Fitting a nanobody to lumazine-binding protein

A glutamate sits on a helix of lumazine-binding protein from Alphaproteobacteria, carrying a negative charge into a site that also holds leucines, an isoleucine and a proline. This post follows mutations to a nanobody modelled against that site. All structures and binding outcomes here come from computational prediction, and none has been measured.

The target sequence: MSDDYRAVAQQLKTYFNGLHYSDTVLLRRVLHPKARYVTATGEELVNLSMDEYLPIVAKRASPASRGEERKDEIVSIEFAGPKTAFAIVHCAVGERYFTDFLTFIKDRGRWQIISKVFHYDIVTGDTRKREDETCLT

The starting nanobody: QVQLQESGGGLVQAGGSLRLSCKASGIILRRVATTWYRQAPGKERELVALIIGPDIDATVDSVKGRFTISRDNVQNTVYLEMNNLKPEDTAVYYCNARRQSTLTSYWGQGTQVTVSS

Co-folded model of the target and the binder:
Amino acid sequence: MSDDYRAVAQQLKTYFNGLHYSDTVLLRRVLHPKARYVTATGEELVNLSMDEYLPIVAKRASPASRGEERKDEIVSIEFAGPKTAFAIVHCAVGERYFTDFLTFIKDRGRWQIISKVFHYDIVTGDTRKREDETCLT
Amino acid sequence: QVQLQESGGGLVQAGGSLRLSCKASGIILRRVATTWYRQAPGKERELVALIIGPDIDATVDSVKGRFTISRDNVQNTVYLEMNNLKPEDTAVYYCNARRQSTLTSYWGQGTQVTVSS
């Protein structure tokens, strides 16, 4: 296992913790300031900067505070060169099961996500849980 | 063509309230990202609140619990309700509307909010 693979995997662990605890300090360590947050899963395209995305994360009650089970998974990490990687991961937030396509760059010695493009599936029919789920990943 | 007109600014004492309006023409606000920014003298423009599509809204930590963003789809107007105002909220407040696919942004001319101690 290369040092770069371990570094990206560690950043992914921080990313999963940031999502589970709605911890924007952790997320800012992993998300590059220029990163884009994109999904076409819903009716309208969502395409956000980090300054737009992180307040949305901070508004919601965290999955941890709701007692939600974690379903974090690293499916794959692929490297194109010494400063470029692509990860496929899963996580769960509320009733949504996410598949994240995460492009990483190594910028100033740090691996950070520069692109978060994702799809989600609804995995439960409980109407109360669906009405409580107002956030994107 | 696309025009955004902010209104509702003014002078208010600390602890007071104001409601800013951003009325749009040439763009349908419920279909875009609409954001309030503010800029104090000598400082960079900063995001304050956003509303995206039908059901996503948020405020930044510095104004959380005091500011609320909302939209009237009939009037094609986004509001920023500001309560418990503090001197550090003094700034020119700008409305921005952004198309999600192209990231093309439109700005209003701004409205001054001044909070006296």

Both chains are numbered sequentially, without a standard antibody scheme. The target's glutamate is Glu52, followed along the helical part of the site by Pro55, Ile56 and Lys59. Nearby, the loop residues Glu44 and Leu45 lead into a strand bearing Val46, Asn47 and Leu48. The nanobody lays CDR2 mainly along the helix and CDR3 against the strand, and its Leu47, Leu50 and Arg98 meet the glutamate. Each round mutates the best design so far, called the reference, and is compared with it.

Round 1 is D57S in CDR2. The nanobody's Asp57 holds the target's Lys59 through a salt bridge and a backbone hydrogen bond. The mutation is expected to reduce affinity and is dropped. No reliable binding arrangement emerges, and the likely cost is the charge: serine can form hydrogen bonds, but not a salt bridge.

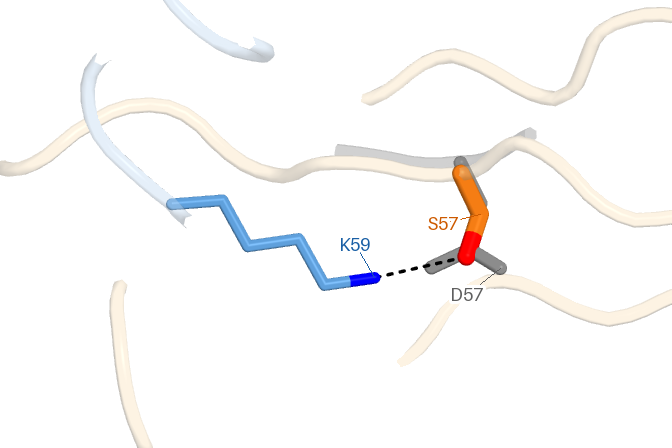
D57S beside target Lys59, with the old side chain in gray, the new one in orange and the target's residues in blue. The close-ups each come from a single predicted structure, whose polar contacts are dashed; some don't hold up in repeat predictions, and the text doesn't count them.

Round 2 combines I52G and D57T, both in CDR2. The nanobody's Ile52 rests against target Leu48, while Asp57 pairs with Lys59. This variant ranks far worse, and its position on the target becomes uncertain. Glycine removes a hydrophobic side chain and threonine removes a charge, so either could be responsible.

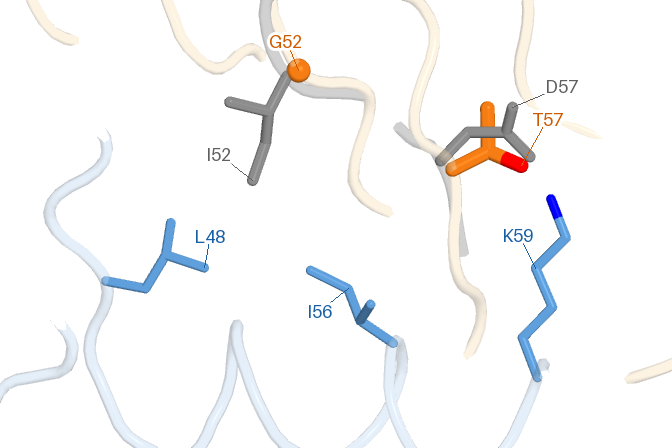
I52G and D57T overlaid on the earlier design's pose, with target Leu48, Ile56 and Lys59.

Round 3 tries T59S, at a CDR2 threonine that only grazes target Pro55. Predicted binding is essentially unchanged, and the reference stays. Serine makes the same faint contact, which suggests that threonine's extra methyl group contributes little.

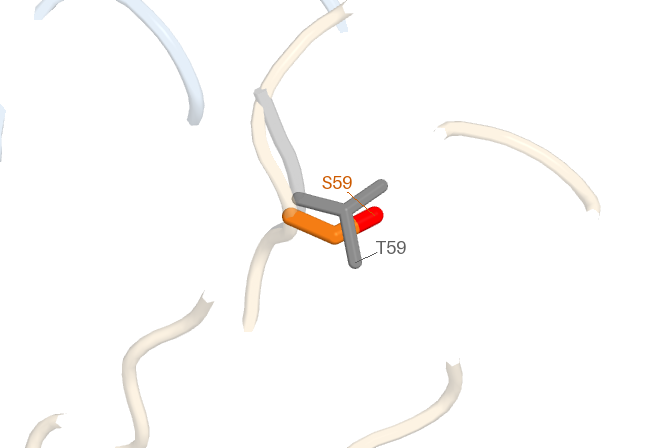
T59S, with no target residue near enough to be drawn.

Round 4 makes R98K in CDR3. Arg98 forms a salt bridge with target Glu52 and a hydrogen bond to the backbone of Asn47, and it lies near the target's positively charged Arg36. The variant is predicted to bind better and becomes the reference. Lysine keeps the salt bridge and gives up the hydrogen bond, but it no longer sits close to Arg36, probably easing repulsion. Other nanobody residues gain too: Arg31 reaches Glu44, Ile52 meets Val46, and the Gln100 side chain now bonds to the Asn47 backbone.

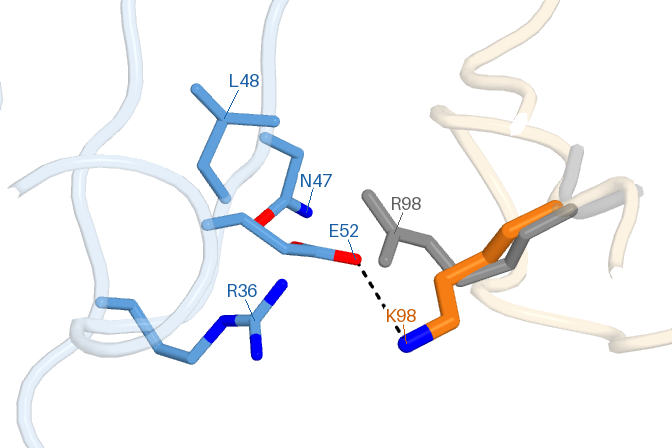
R98K among target Arg36, Asn47, Leu48 and Glu52.

Round 5 is L103Y, at a CDR3 leucine that lies against target Arg36 and Asn47. It is predicted to be severely damaging. The nanobody has no dependable placement, so the cause can only be inferred, but a long, rigid aromatic side chain may not fit the space that suits leucine.

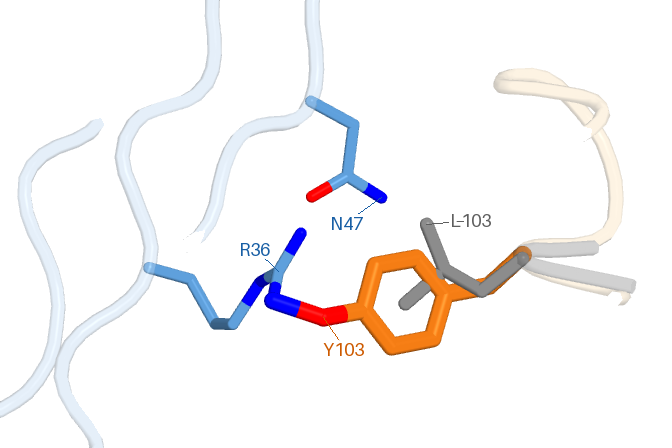
L103Y next to target Arg36 and Asn47.

Round 6 tests Q100F in CDR3. Gln100 touches target Leu45 and Asn47, and it hydrogen bonds to Asn47 through both its backbone and its side chain. The mutant is expected to bind much more weakly, and the prediction cannot settle on where it sits. Phenylalanine has no amide to offer the target's backbone, a plausible reason for the loss.

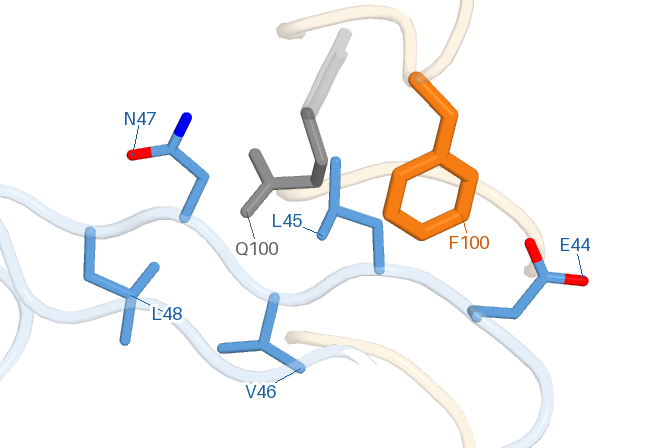
Q100F superimposed on the earlier design's pose, alongside target residues Glu44 through Leu48.

Round 7 introduces T35E in CDR1, where threonine brushes target Glu52. The mutation is predicted to be advantageous and joins R98K in the reference. The longer side chain makes fuller contact with Glu52, while the nanobody's Ile52 loses touch with Val46. Two neighboring glutamates would normally repel, so the contacts do not readily explain the gain. Added packing may outweigh the repulsion, or the nanobody's Lys98 may help offset the charge.

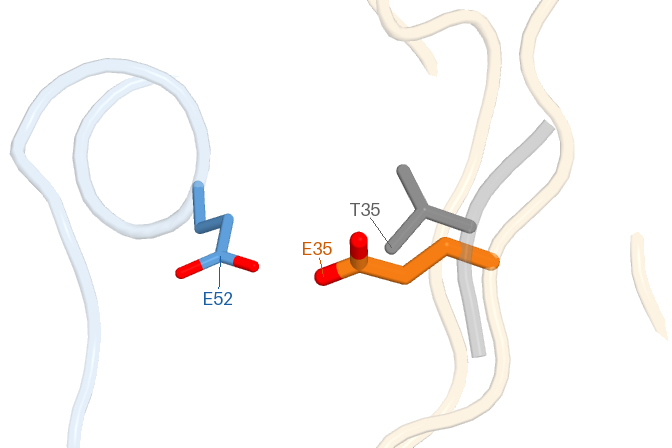
T35E facing target Glu52.

Round 8 pairs D55H with A58V in CDR2. The nanobody's Asp55 lightly touches target Arg96 and Glu133, and its Ala58 nestles against Pro55 and Ile56. Together the mutations rank far worse. His55 finds no consistent partner, while Val58 keeps alanine's contacts and adds one with Lys59. Valine may crowd the helix, or the aspartate's charge may have been useful near Arg96. Either way, an added contact does not guarantee a better design.

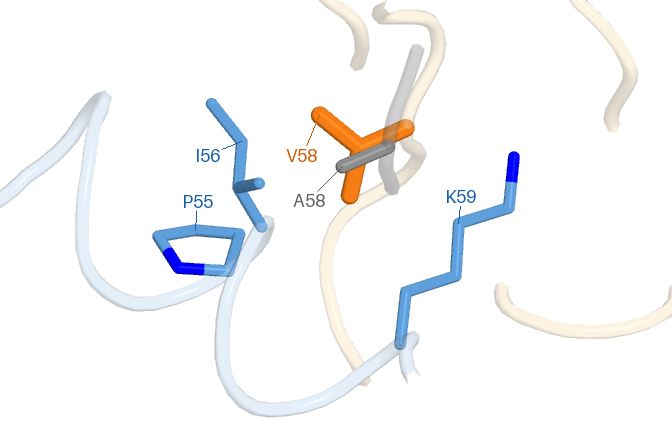
A58V against target Pro55, Ile56 and Lys59.

Round 9 brings I56Y in CDR2 and Q100V in CDR3. The nanobody's Ile56 contacts the target's own Ile56 and Leu136, and Gln100 is bonded to Asn47. Predicted affinity falls sharply, with no trustworthy model of the complex. Valine lacks the glutamine amide, as phenylalanine does, and tyrosine may be too bulky for its hydrophobic patch. The two effects cannot be separated.

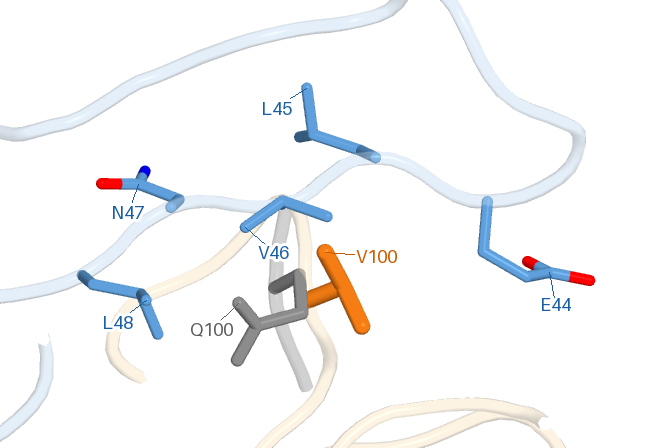
Q100V placed on the earlier design's pose, with target residues Glu44 through Leu48.

Round 10 changes two CDR2 residues with L50T and T59V. Leu50 presses against target Glu52, and Thr59 skims Pro55. The pair is expected to reduce affinity greatly, and the binding mode is left unresolved. Since position 59 accepts serine, the shortening of Leu50 is the more tempting explanation, but valine at 59 is not tested alone.

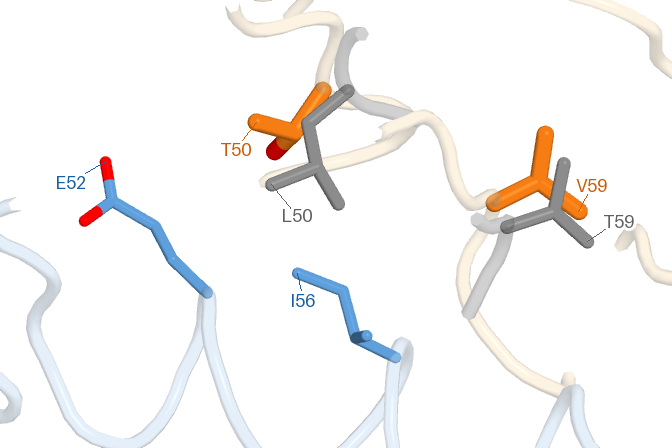
L50T and T59V, shown with target Glu52 and Ile56.

Round 11 is L103I, at the CDR3 leucine that in this reference contacts target Asn47. It ranks worse. Isoleucine only just reaches Asn47, and the nanobody's Gln100 loses its contact with Leu45. The two isomers differ in where they branch, so this result and the tyrosine one suggest that the position depends on leucine's particular shape.

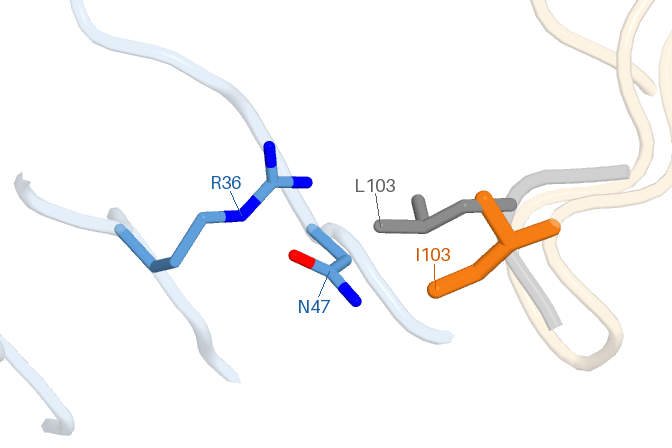
L103I near target Arg36 and Asn47.

Round 12 combines D55K in CDR2 with Q100L in CDR3. Asp55 sits at the fringe of target Arg96 and Glu133, while Gln100 lies along Leu45 and Asn47. The variant is predicted to bind far worse and cannot be placed with confidence. Leucine is close to glutamine in size but cannot make its side-chain hydrogen bond. Lysine also reverses a charge near Arg96, so both mutations remain suspects.

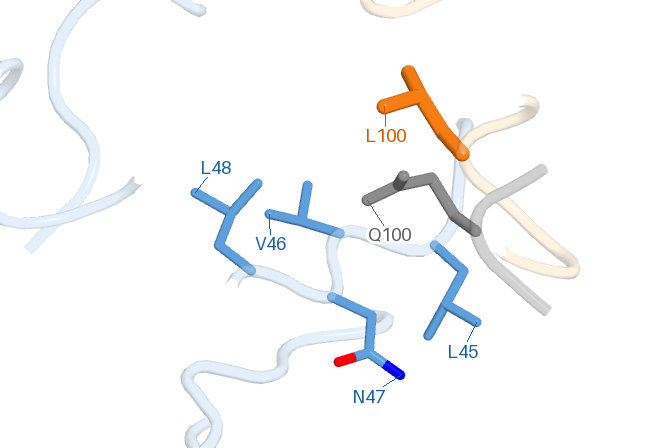
Q100L beside target Leu45, Val46, Asn47 and Leu48.

Round 13 applies D57E in CDR2 and K98L in CDR3, whose original residues form salt bridges with target Lys59 and Glu52, respectively. The combination is predicted to be highly damaging, and no clear docking arrangement results. Leucine cannot pair with Glu52, which might be enough to account for this. Glutamate keeps the charge at 57 but reaches farther, and whether it would be tolerated alone remains unknown.

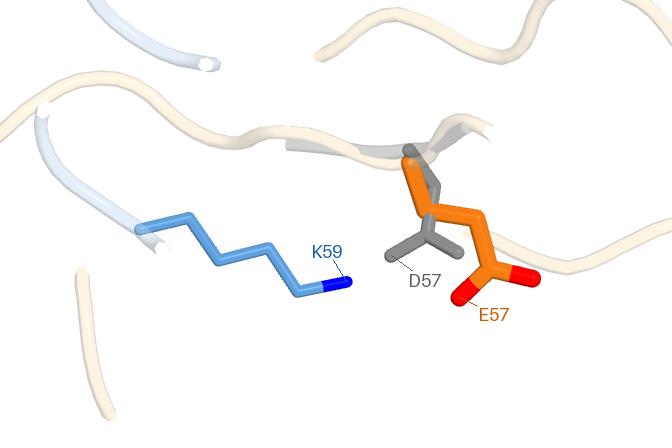
D57E laid over the earlier design's pose, with target Lys59.

Round 14 tries I56V in CDR2 with S101W in CDR3. The nanobody's Ile56 sits against target Ile56 and Leu136, and Ser101 has a glancing contact with Leu45. This design is expected to bind worse. Yet Val56 keeps both partners and adds Thr134, Trp101 leans on Leu45, and the nanobody's Ile52 regains Val46. These contacts do not explain the decline.

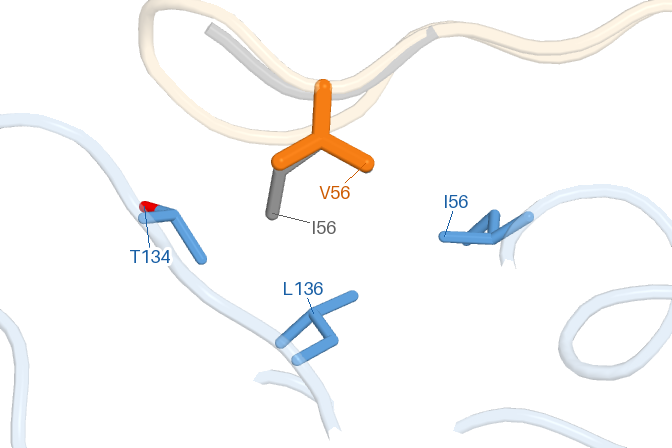
I56V with target Ile56, Thr134 and Leu136.

Round 15 is R31K in CDR1, where arginine lies against target Glu44 and forms a salt bridge with it. The mutation is predicted to be tolerated, with no real gain, so the reference keeps arginine. Lysine only brushes Glu44, and the nanobody's Gln100 loses some contact with Asn47 while retaining its hydrogen bonds. The Glu44 salt bridge therefore seems dispensable, at least while position 31 stays positive.

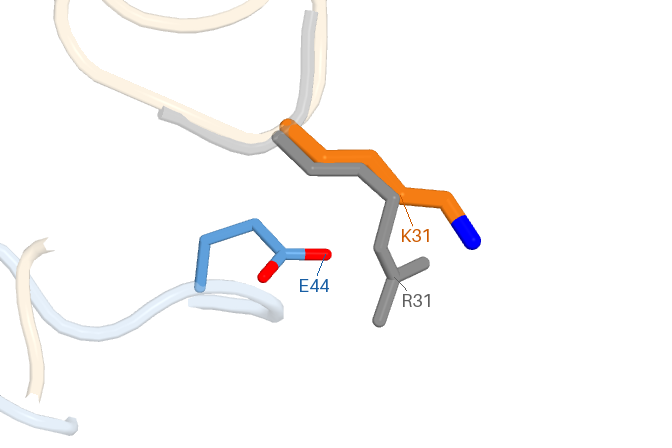
R31K near target Glu44.

Round 16 makes Q100F in the reference that now carries T35E, with Gln100 still touching target Leu45 and bonded to Asn47. It ranks far worse. This time the complex can be inspected: phenylalanine contacts Leu45, Asn47 and Leu48, but both hydrogen bonds are gone. The nanobody also loses the Arg31 salt bridge and the contact between Leu103 and Asn47. Hydrophobic contact apparently cannot replace polar pairing with this strand, which fits the valine and leucine variants as well.

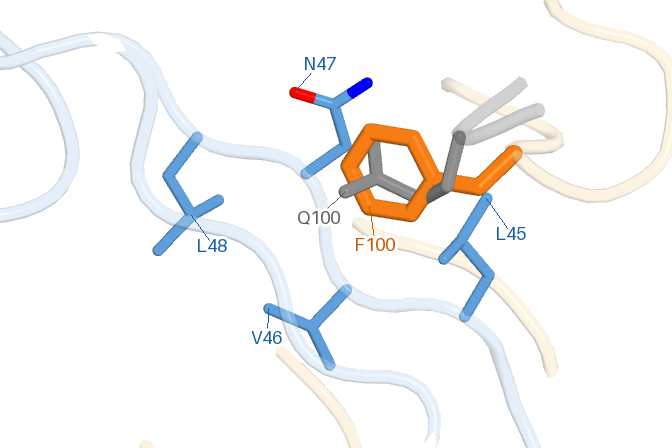
Q100F along target Leu45, Val46, Asn47 and Leu48.

Round 17 joins D57T in CDR2 to K98R in CDR3. Asp57 is paired with target Lys59, and Lys98 with Glu52. A large drop in affinity is predicted. Thr57 hydrogen bonds to Lys59 through its backbone and side chain but has no salt bridge. Arg98 keeps the bridge to Glu52 and recovers its bond to the Asn47 backbone, along with its closeness to Arg36. Rounds 1 and 4 suggest that both mutations contribute to the loss.

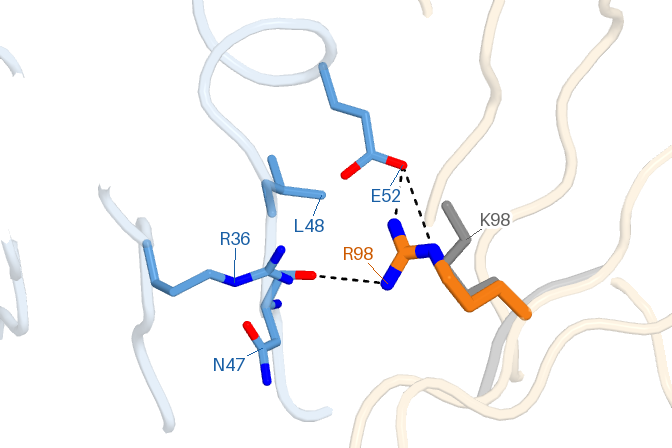
K98R surrounded by target Arg36, Asn47, Leu48 and Glu52.

Round 18 combines A33L in CDR1 with S105Q in CDR3, two positions with no persistent contact with the target. The pair is expected to enhance affinity and is carried forward. Leu33 now reaches target Leu48 and Glu52, and the nanobody's Ile52 trades its contact with Leu48 for one with Val46. Gln105 remains away from the interface. Leucine filling unused space is a plausible explanation, although neither mutation is tested alone.

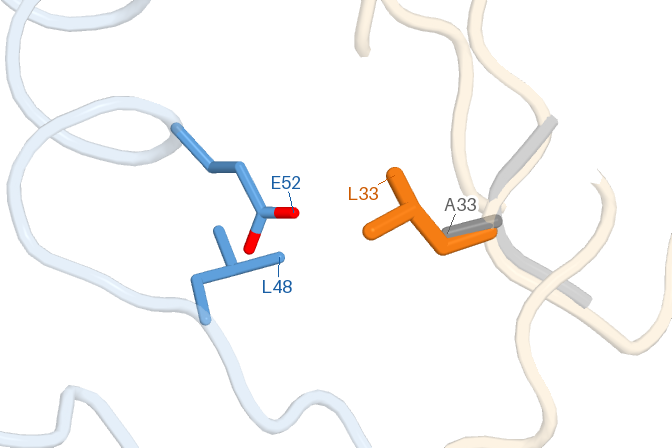
A33L with target Leu48 and Glu52.

That variant is the best design overall. It carries A33L, T35E, R98K and S105Q, ranks far better than the starting nanobody, and has a confidently predicted interface.

The final sequence: QVQLQESGGGLVQAGGSLRLSCKASGIILRRVLTEWYRQAPGKERELVALIIGPDIDATVDSVKGRFTISRDNVQNTVYLEMNNLKPEDTAVYYCNAKRQSTLTQYWGQGTQVTVSS

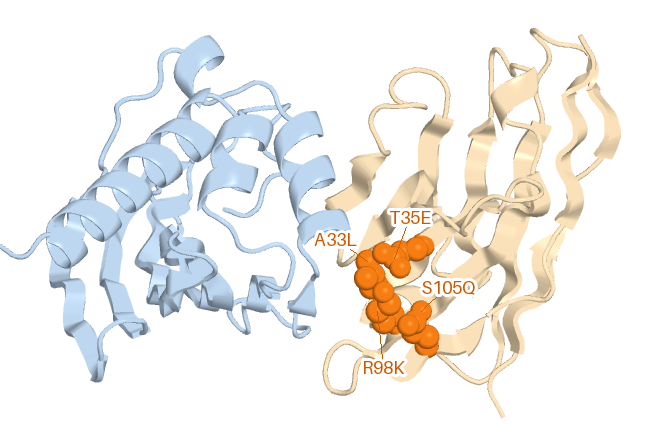
The final complex, with the target in pale blue, the nanobody in pale orange and the side chains that differ from the start as orange spheres.

For this target, the predictions favor two salt bridges to the helix: nanobody Asp57 with Lys59, and nanobody Lys98 with Glu52. Lysine is preferred to arginine at 98, probably because it stays clear of the target's Arg36. Along the strand, they favor glutamine at 100 to hydrogen bond with Asn47, and leucine at 103 to rest against that same residue.

The best modelled interface surrounds the target's Glu52 with nanobody leucines at 33, 47 and 50 and, against simple charge reasoning, a glutamate at 35. Its Ile52, Ile56 and Ala58 cover the target's Val46, Ile56 and Pro55, though the evidence for keeping these three comes only from paired mutations. There is some freedom at nanobody position 31, which accepts lysine, and at 59, which accepts serine. The predictions argue against removing the charge at 57, putting a hydrophobic side chain at 100, or replacing Leu103 with tyrosine or isoleucine.